Designing a minibinder for a DUF1971 domain-containing protein

The target is a DUF1971 domain-containing protein from an unclassified Novosphingobium, or possibly one domain of that protein.

Target sequence: MAEPYKTTSVWTSDRLPAGIRSAHSTKAGTWGLLNVLEGEVLLVFEDGSGNVRVTPGNPGLIPPEVLHHVEPAAGAKMQVEFYHENPLA

Starting binder, a helical design of 72 residues: DLEENEEEFEDYIAEFARRNGFSRRERRRLRRLARRIIRILRRMGVETLQDAKDYMEAAGARIIRVMRRLLR

Predicted starting complex, target first:
Amino acid sequence: MAEPYKTTSVWTSDRLPAGIRSAHSTKAGTWGLLNVLEGEVLLVFEDGSGNVRVTPGNPGLIPPEVLHHVEPAAGAKMQVEFYHENPLA
Amino acid sequence: DLEENEEEFEDYIAEFARRNGFSRRERRRLRRLARRIIRILRRMGVETLQDAKDYMEAAGARIIRVMRRLLR
């Protein structure tokens, strides 16, 4: 299966870059896979299509160019993997 | 941390720009604009080289728009 071309540091609710808490998107061709290592993070898609509650073992898929933000619960730990193709396909 | 690793960040900028269709001339200009890009990232609370790379991938669409604006 595909491997990520980059994996973020572990981000916690108190050490999350400000731009991740507000609407942002990846560039064309970059898929994100949001992994929650501890707790939970709400993945919010800005087009109103829905929210995804991301928990350990239940990653959240972020398609290229789709506006979203994250809302981590207190104590949550998360990490994002970036792929050049859909990792769940 | 970013300022201490400016040269490595310049290399990352160039590679990111190459992957995203910027010409060789544009990439050279973006290398020279690294300090301006660093200032933008620091206003967002991005302090380390690793977080800068992570943020550029996570918010790549925004970063591409910033780069295009800086090149005008």

The site on the target includes a strand bearing Tyr5 and Lys6, a loop with Thr8, Ser9 and Trp11, a short helix from Ala18 to Ile20, a loop running through His24 and Lys27, and Phe82 on another strand.

All structures and binding outcomes here are computed, and none is measured. Every edit is in the binder, and each mutant is built from and compared with the incumbent, the best design so far.

1. What does K53M, in helix 3, do? Result: Predicted binding is about the same, and the starting design remains the incumbent. Lysine and methionine both only graze target Lys6, so the positive charge here seems to matter little.

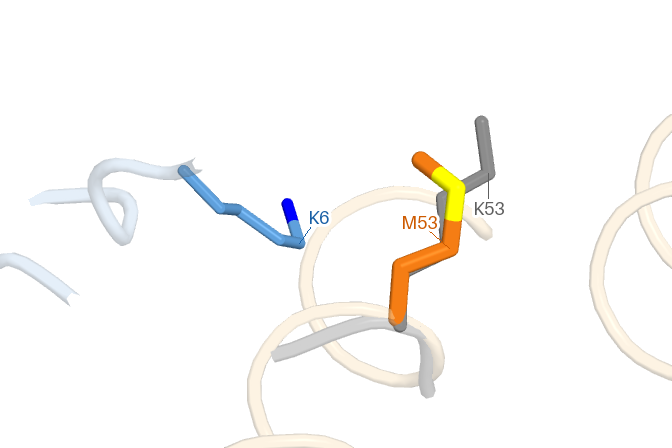
K53M beside target Lys6, with the old side chain gray, the new one orange and target residues blue. Only one of the repeated predictions is pictured each time, with dashes for its possible hydrogen bonds; the text counts only contacts that most of the models share.

2. How does a mutant with A58Q in helix 3 and A61V and R62A in helix 4 fare? Result: It is predicted to bind worse and is dropped. Ala58 rests on target Phe82, while glutamine also reaches target Trp11 and Ile20 and hydrogen-bonds to His24 and His68. Val61 keeps the backbone bond to target Ser25, but Ala62 loses arginine's bond to the target Ala23 backbone. Crowding at 58 may contribute, though no edit is isolated.

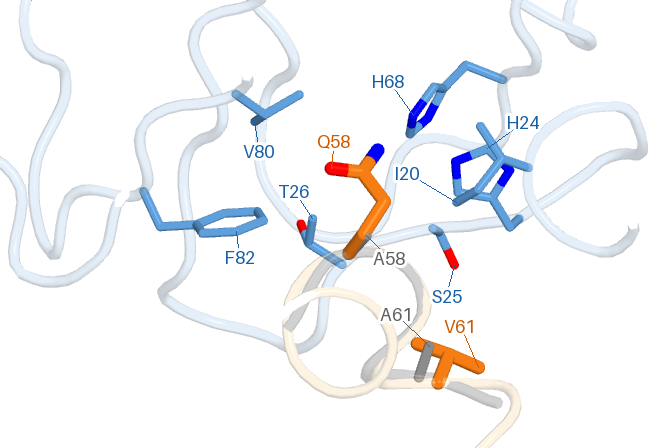
A58Q and A61V among target Ile20, His24, Ser25, His68 and Phe82.

3. What follows from R19W in helix 1, K53D in helix 3 and A59T in the next loop? Result: The mutant is predicted to bind worse, so the incumbent stays. Trp19 removes a like charge near target Lys27 but makes no steady contact. Asp53 gains a salt bridge to target Lys6, and Thr59 lies against target His24 as alanine does. These seemingly helpful or neutral changes do not explain the loss.

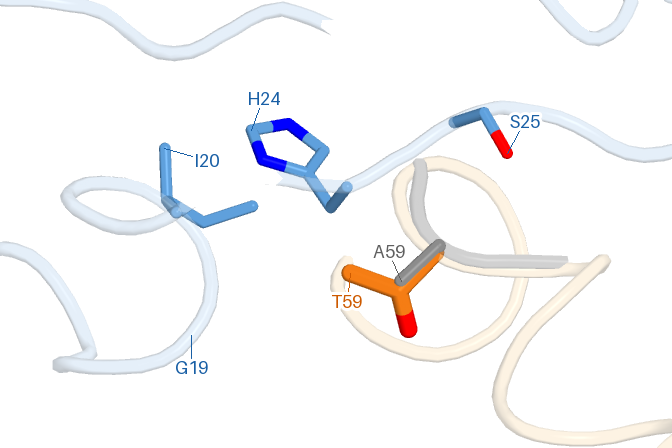
A59T near target Gly19, Ile20, His24 and Ser25.

4. What happens with M44K in helix 2 and G60Q in helix 4? Result: This mutant is predicted to bind better and becomes the incumbent. Position 44 keeps its backbone bond to target Ala18 and adds one to Gly19. Gln60 retains glycine's backbone bond to target Ser25, packs against the target's Thr26, Lys27 and Thr30, and hydrogen-bonds to its Tyr5, Thr30 and Lys27 backbone. Binder Ala59 and Arg62 lose their contacts. The amide plausibly suits this polar loop, but either edit could be responsible.

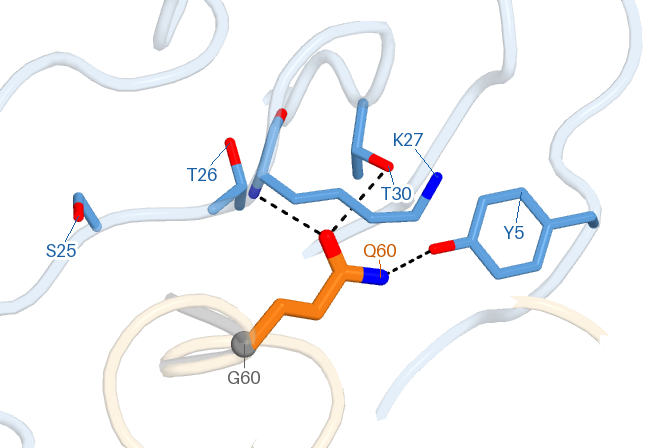
G60Q with target Tyr5, Ser25, Thr26, Lys27 and Thr30.

5. How do A58H and Q60T perform together? Result: The pair is predicted to bind far worse and is discarded. No reliable bound arrangement emerges, so new contacts cannot be read. Histidine may be too bulky beside target Phe82, and threonine may be too short to replace glutamine's hydrogen bonds.

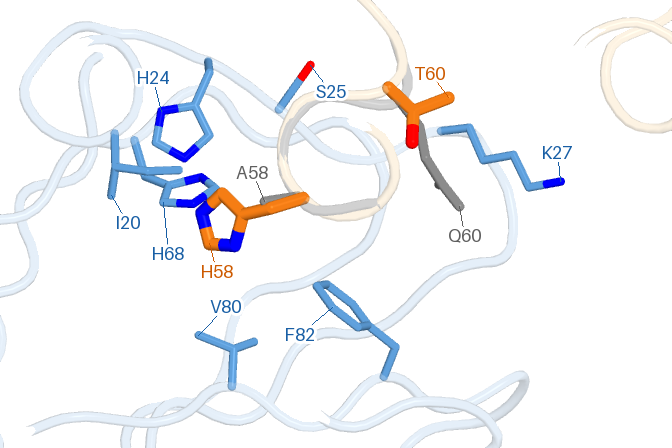
A58H and Q60T near target Ile20, His24, Ser25, Lys27 and Phe82.

6. What comes of D51S, D54E and E57N, all in helix 3? Result: The mutant is predicted to bind far worse and is not kept. In the incumbent, Asp51 engages target Trp11 and Arg15, Asp54 bonds to target Lys6 and Ser9, and Glu57 bonds to target Tyr5. The mutant's placement is uncertain, plausibly because changing charge or reach across this whole polar patch disrupts it.

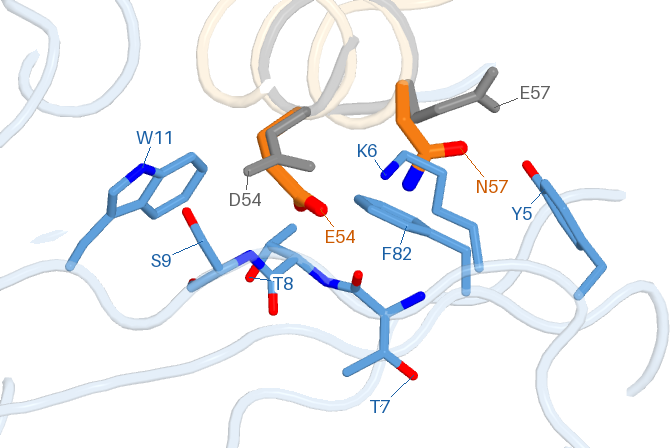
D54E and E57N, laid onto the earlier design's pose, near target Tyr5, Lys6, Ser9, Trp11 and Phe82.

7. What is the effect of R19A with D54N? Result: They are predicted to make the design bind worse, and the incumbent holds. The backbone of Ala19 bonds to target Lys27, which arginine only brushes. Asn54 still contacts the target's Thr8, Ser9 and Trp11 but loses the Lys6 salt bridge and the Ser9 backbone bond. Binder Asp51 also loses its bridge to target Arg15. The missing charge at 54 is a likely contributor.

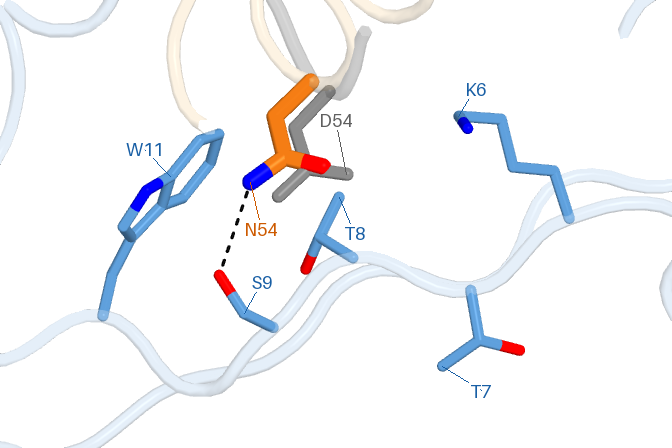
D54N beside target Lys6, Thr8, Ser9 and Trp11.

8. Where does Q50E, in helix 3, leave the design? Result: Binding is predicted to be essentially unchanged, and the edit is not adopted. Glutamine skims target Lys6 and Ser9, and glutamate skims only Ser9, so the new charge finds no partner. The binder's Asp51 bridge to target Arg15 and Asp54 bond to the target Ser9 side chain disappear without evident cost.

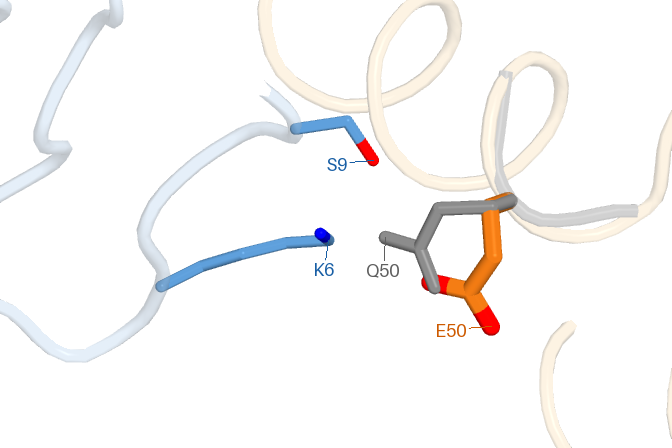
Q50E near target Lys6 and Ser9.

9. What does I40V, in helix 2, do? Result: The mutant is predicted to bind better and takes over as incumbent. Neither side chain steadily touches the target, but binder Lys44 now packs against target Gly19. The smaller residue may let helix 2 settle differently, an indirect effect that the contacts only suggest.

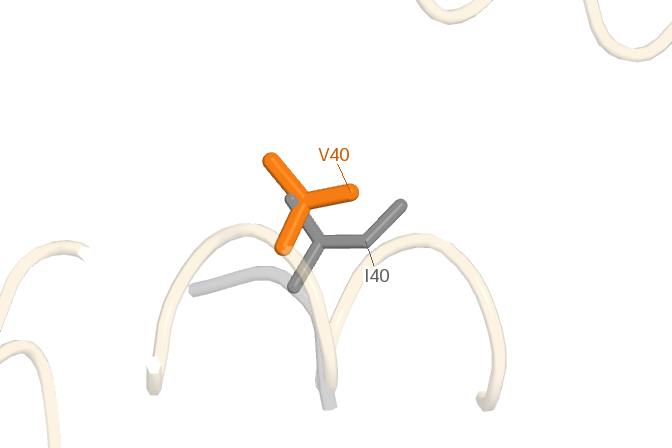
I40V, with no target residue close enough to draw.

10. How does Q50E fare alongside K53E? Result: This combination is predicted to bind worse and is set aside. Glu50 packs against target Ser9, while Glu53, like lysine, only grazes target Lys6. Neither acid forms a salt bridge, and the contacts offer no clear reason for the decline.

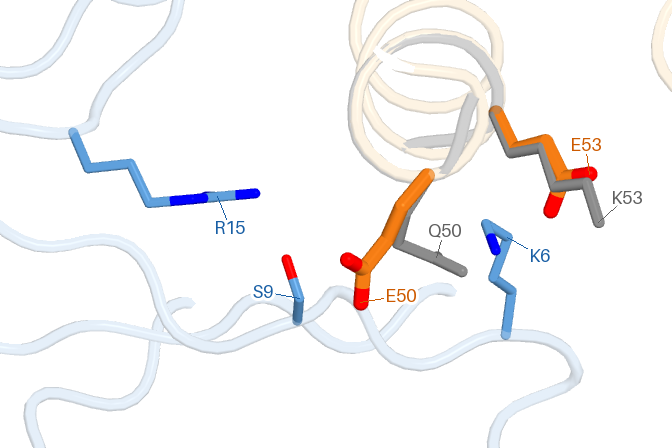
Q50E and K53E near target Lys6, Ser9 and Arg15.

11. What follows from R42K, in helix 2? Result: Predicted binding stays about level, and the incumbent is retained. The edit preserves the charge, and neither residue makes steady contact with the target.

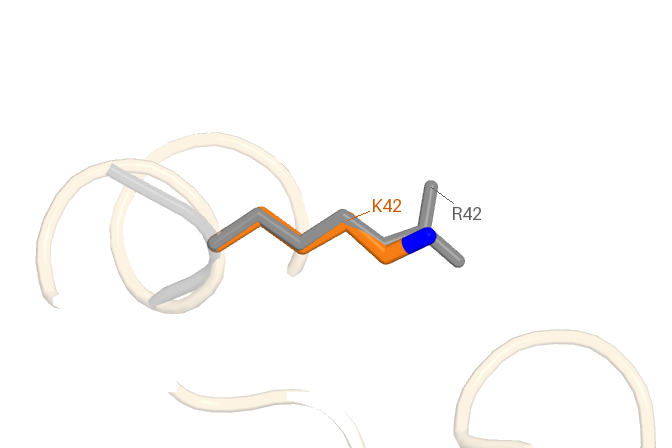
R42K, with no target residue within drawing range.

12. What happens with A58V alone? Result: It is predicted to bind far worse and is rejected. Valine adds target Trp11, Ile20 and His24 to alanine's contact with Phe82. However, binder Asp54 loses its bridge to target Lys6, Glu57 loses its bond to target Tyr5, and Arg19 brings a like charge near target Lys6. Extra bulk probably displaces helix 3, which also fits the glutamine and histidine mutants at 58.

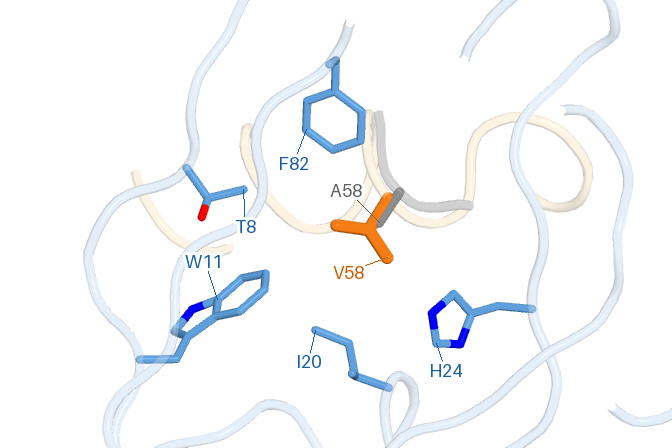
A58V among target Thr8, Trp11, Ile20, His24 and Phe82.

13. How do A14V, in helix 1, and K53E perform? Result: The mutant is predicted to bind worse and goes no further. Position 14 has no steady target contact in either form, while Glu53 turns a glancing contact with target Lys6 into a salt bridge. As with Asp53, that bridge does not ensure a gain, and the cause of the loss is unclear.

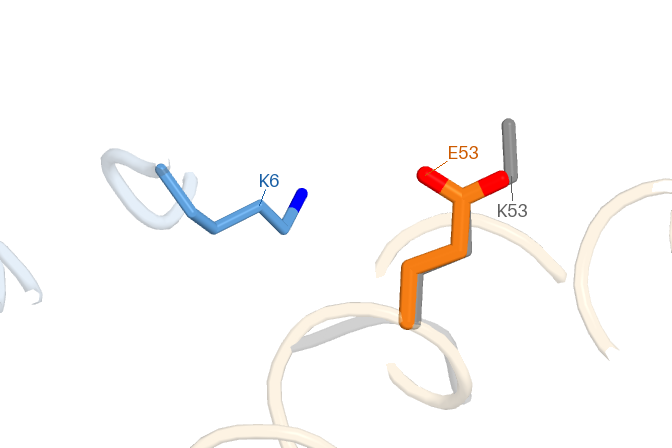
K53E beside target Lys6.

14. What comes of G45E in the loop after helix 2, Y55F in helix 3 and A61P in helix 4? Result: The design is predicted to bind far worse, leaving the incumbent in place. Glu45 presses on target Ala18, which glycine scarcely touches, and Phe55 keeps target Gly19 but loses Ile20. Pro61, which has no backbone NH, trades the bond to target Ser25 for packing on Thr26 and Lys27. Binder Lys44 also lets go of target Gly19, and Asp51 loses its bond to target Trp11. Any of the edits could contribute.

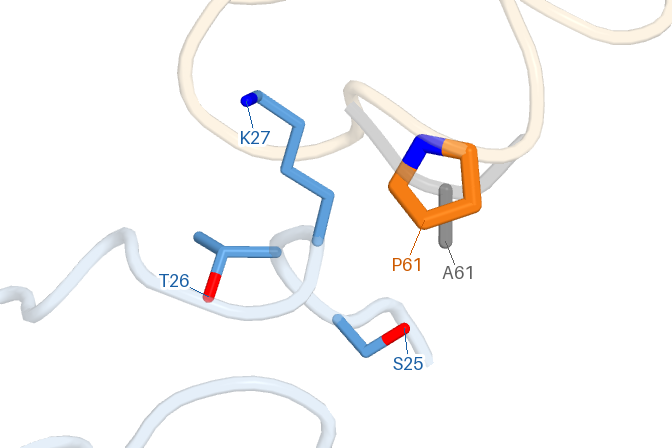
A61P against target Ser25, Thr26 and Lys27.

15. What is the effect of Q60Y? Result: This mutant is predicted to bind worse and is not carried forward. Tyrosine keeps the backbone bond to target Ser25 and packing on Thr26 and Lys27, but loses glutamine's bonds to the target's Tyr5, Thr30 and Lys27 backbone. Other contacts shift both ways. A rigid ring apparently cannot stand in for the flexible amide.

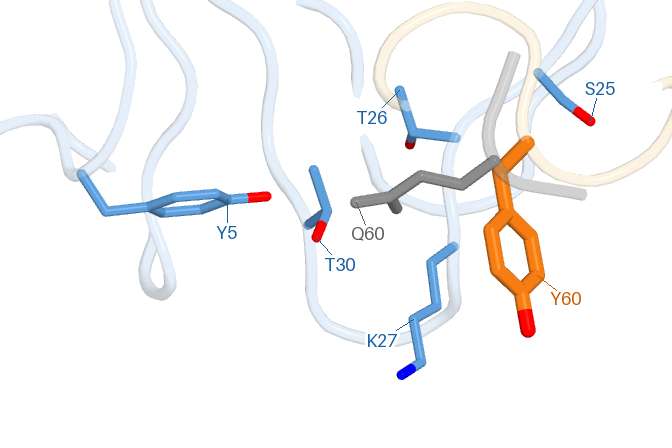
Q60Y with target Tyr5, Ser25, Thr26, Lys27 and Thr30.

16. Where do Y12V, in helix 1, Q50E and K53E leave the design? Result: The mutant is predicted to bind better and is the new incumbent. Val12 gives up tyrosine's faint contact with target Lys6, Glu50 packs on target Ser9, and Glu53 grazes target Lys6. Binder Gln60 loses its bond to target Tyr5. Mutant 10 differs only in lacking Y12V, so that edit makes the difference in this background, though the contacts do not show why.

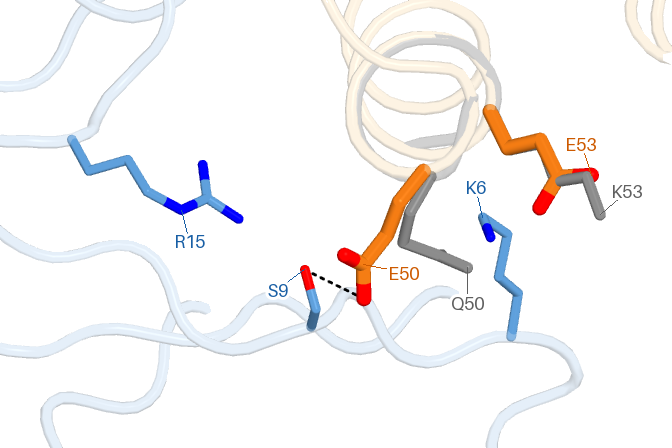
Q50E and K53E with target Lys6, Ser9 and Arg15.

17. What happens with N20W, in helix 1, and D54L? Result: They are predicted to make the design bind far worse, and both are dropped. Trp20 still packs on target Lys27 but loses asparagine's hydrogen bond. Leu54 touches the target's Thr8, Trp11 and Pro17 but cannot bond to its Lys6 or Ser9 as aspartate does. Binder Lys44 and Val46 also lose contacts. Hydrophobic packing seems a poor substitute for these polar bonds.

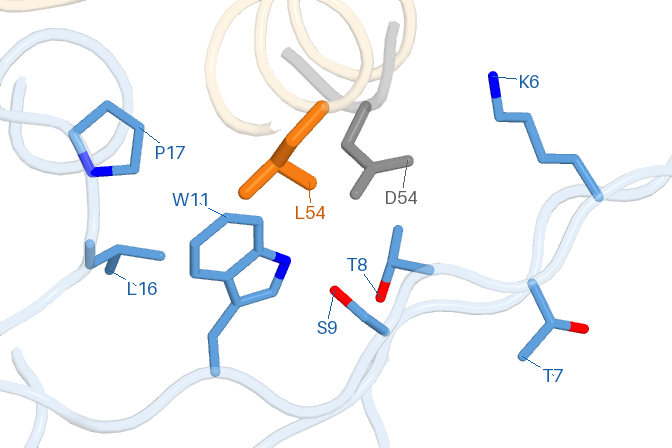
D54L near target Lys6, Thr8, Ser9, Trp11 and Pro17.

18. How does E53A fare with Q60R? Result: The pair is predicted to bind far worse, and the incumbent stands. No trustworthy complex is obtained. Glu53 has little target contact to lose, so suspicion falls on Arg60, which replaces a well-connected amide with a positive charge near target Lys27. The edits are not separated, however.

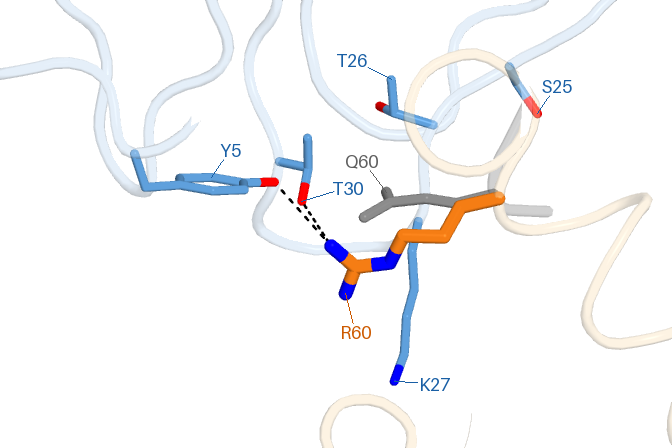
Q60R near target Tyr5, Ser25, Thr26, Lys27 and Thr30.

19. What does G45M do? Result: It is predicted to bind far worse and is discarded. Glycine sits just off target Pro17 and Ala18, and the mutant cannot be placed with confidence. This loop may need glycine's small size or backbone freedom, consistent with the mutant containing G45E.

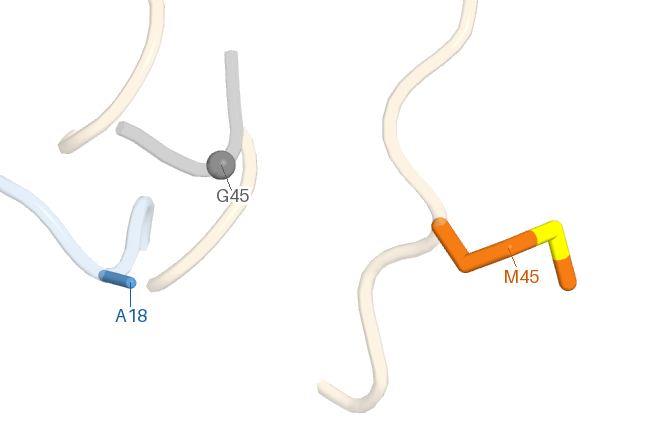
G45M, laid onto the earlier design's pose, beside target Ala18.

The best design overall is mutant 16, which carries Y12V, I40V, M44K, Q50E, K53E and G60Q. It is predicted to bind far better than the starting design, with a confidently modelled interface.

Final sequence: DLEENEEEFEDVIAEFARRNGFSRRERRRLRRLARRIIRVLRRKGVETLEDAEDYMEAAQARIIRVMRRLLR

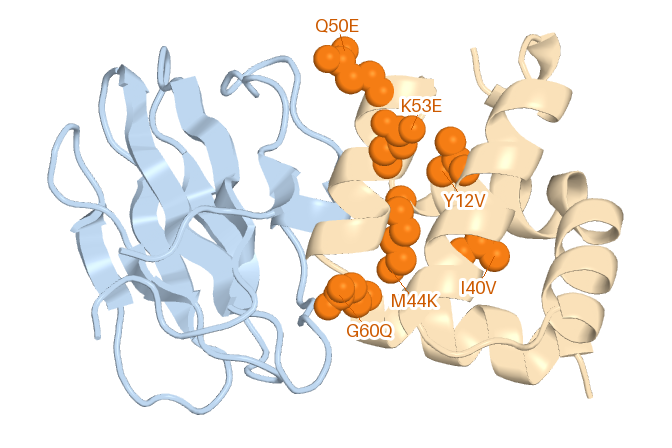
The final complex, with the target pale blue, the binder pale orange and side chains that differ from the start as orange spheres.

The predictions favor a binder whose helix 3 presents well-placed acids: Asp51 to target Trp11 and Arg15, Asp54 to target Lys6 and Ser9, and Glu57 to target Tyr5. Alongside them, Tyr55 covers target Gly19 and Ile20, and a small Ala58 fits against target Phe82. At the target's Ser25 to Thr30 stretch, they favor a neutral, flexible amide at 60 and backbone bonds from 60 and 61, with binder Asn20 and Ile64 meeting target Lys27. On the other flank, the backbone of binder 44 pairs with target Ala18 and Gly19, next to a glycine at 45. Valines at 12 and 40 appear to help indirectly.

The predictions argue most directly against enlarging 45 or 58 and against tyrosine at 60. Combined edits also caution against replacing Asp54, threonine or arginine at 60, and proline at 61. Extra contacts, even a salt bridge from 53, do not by themselves improve predicted binding.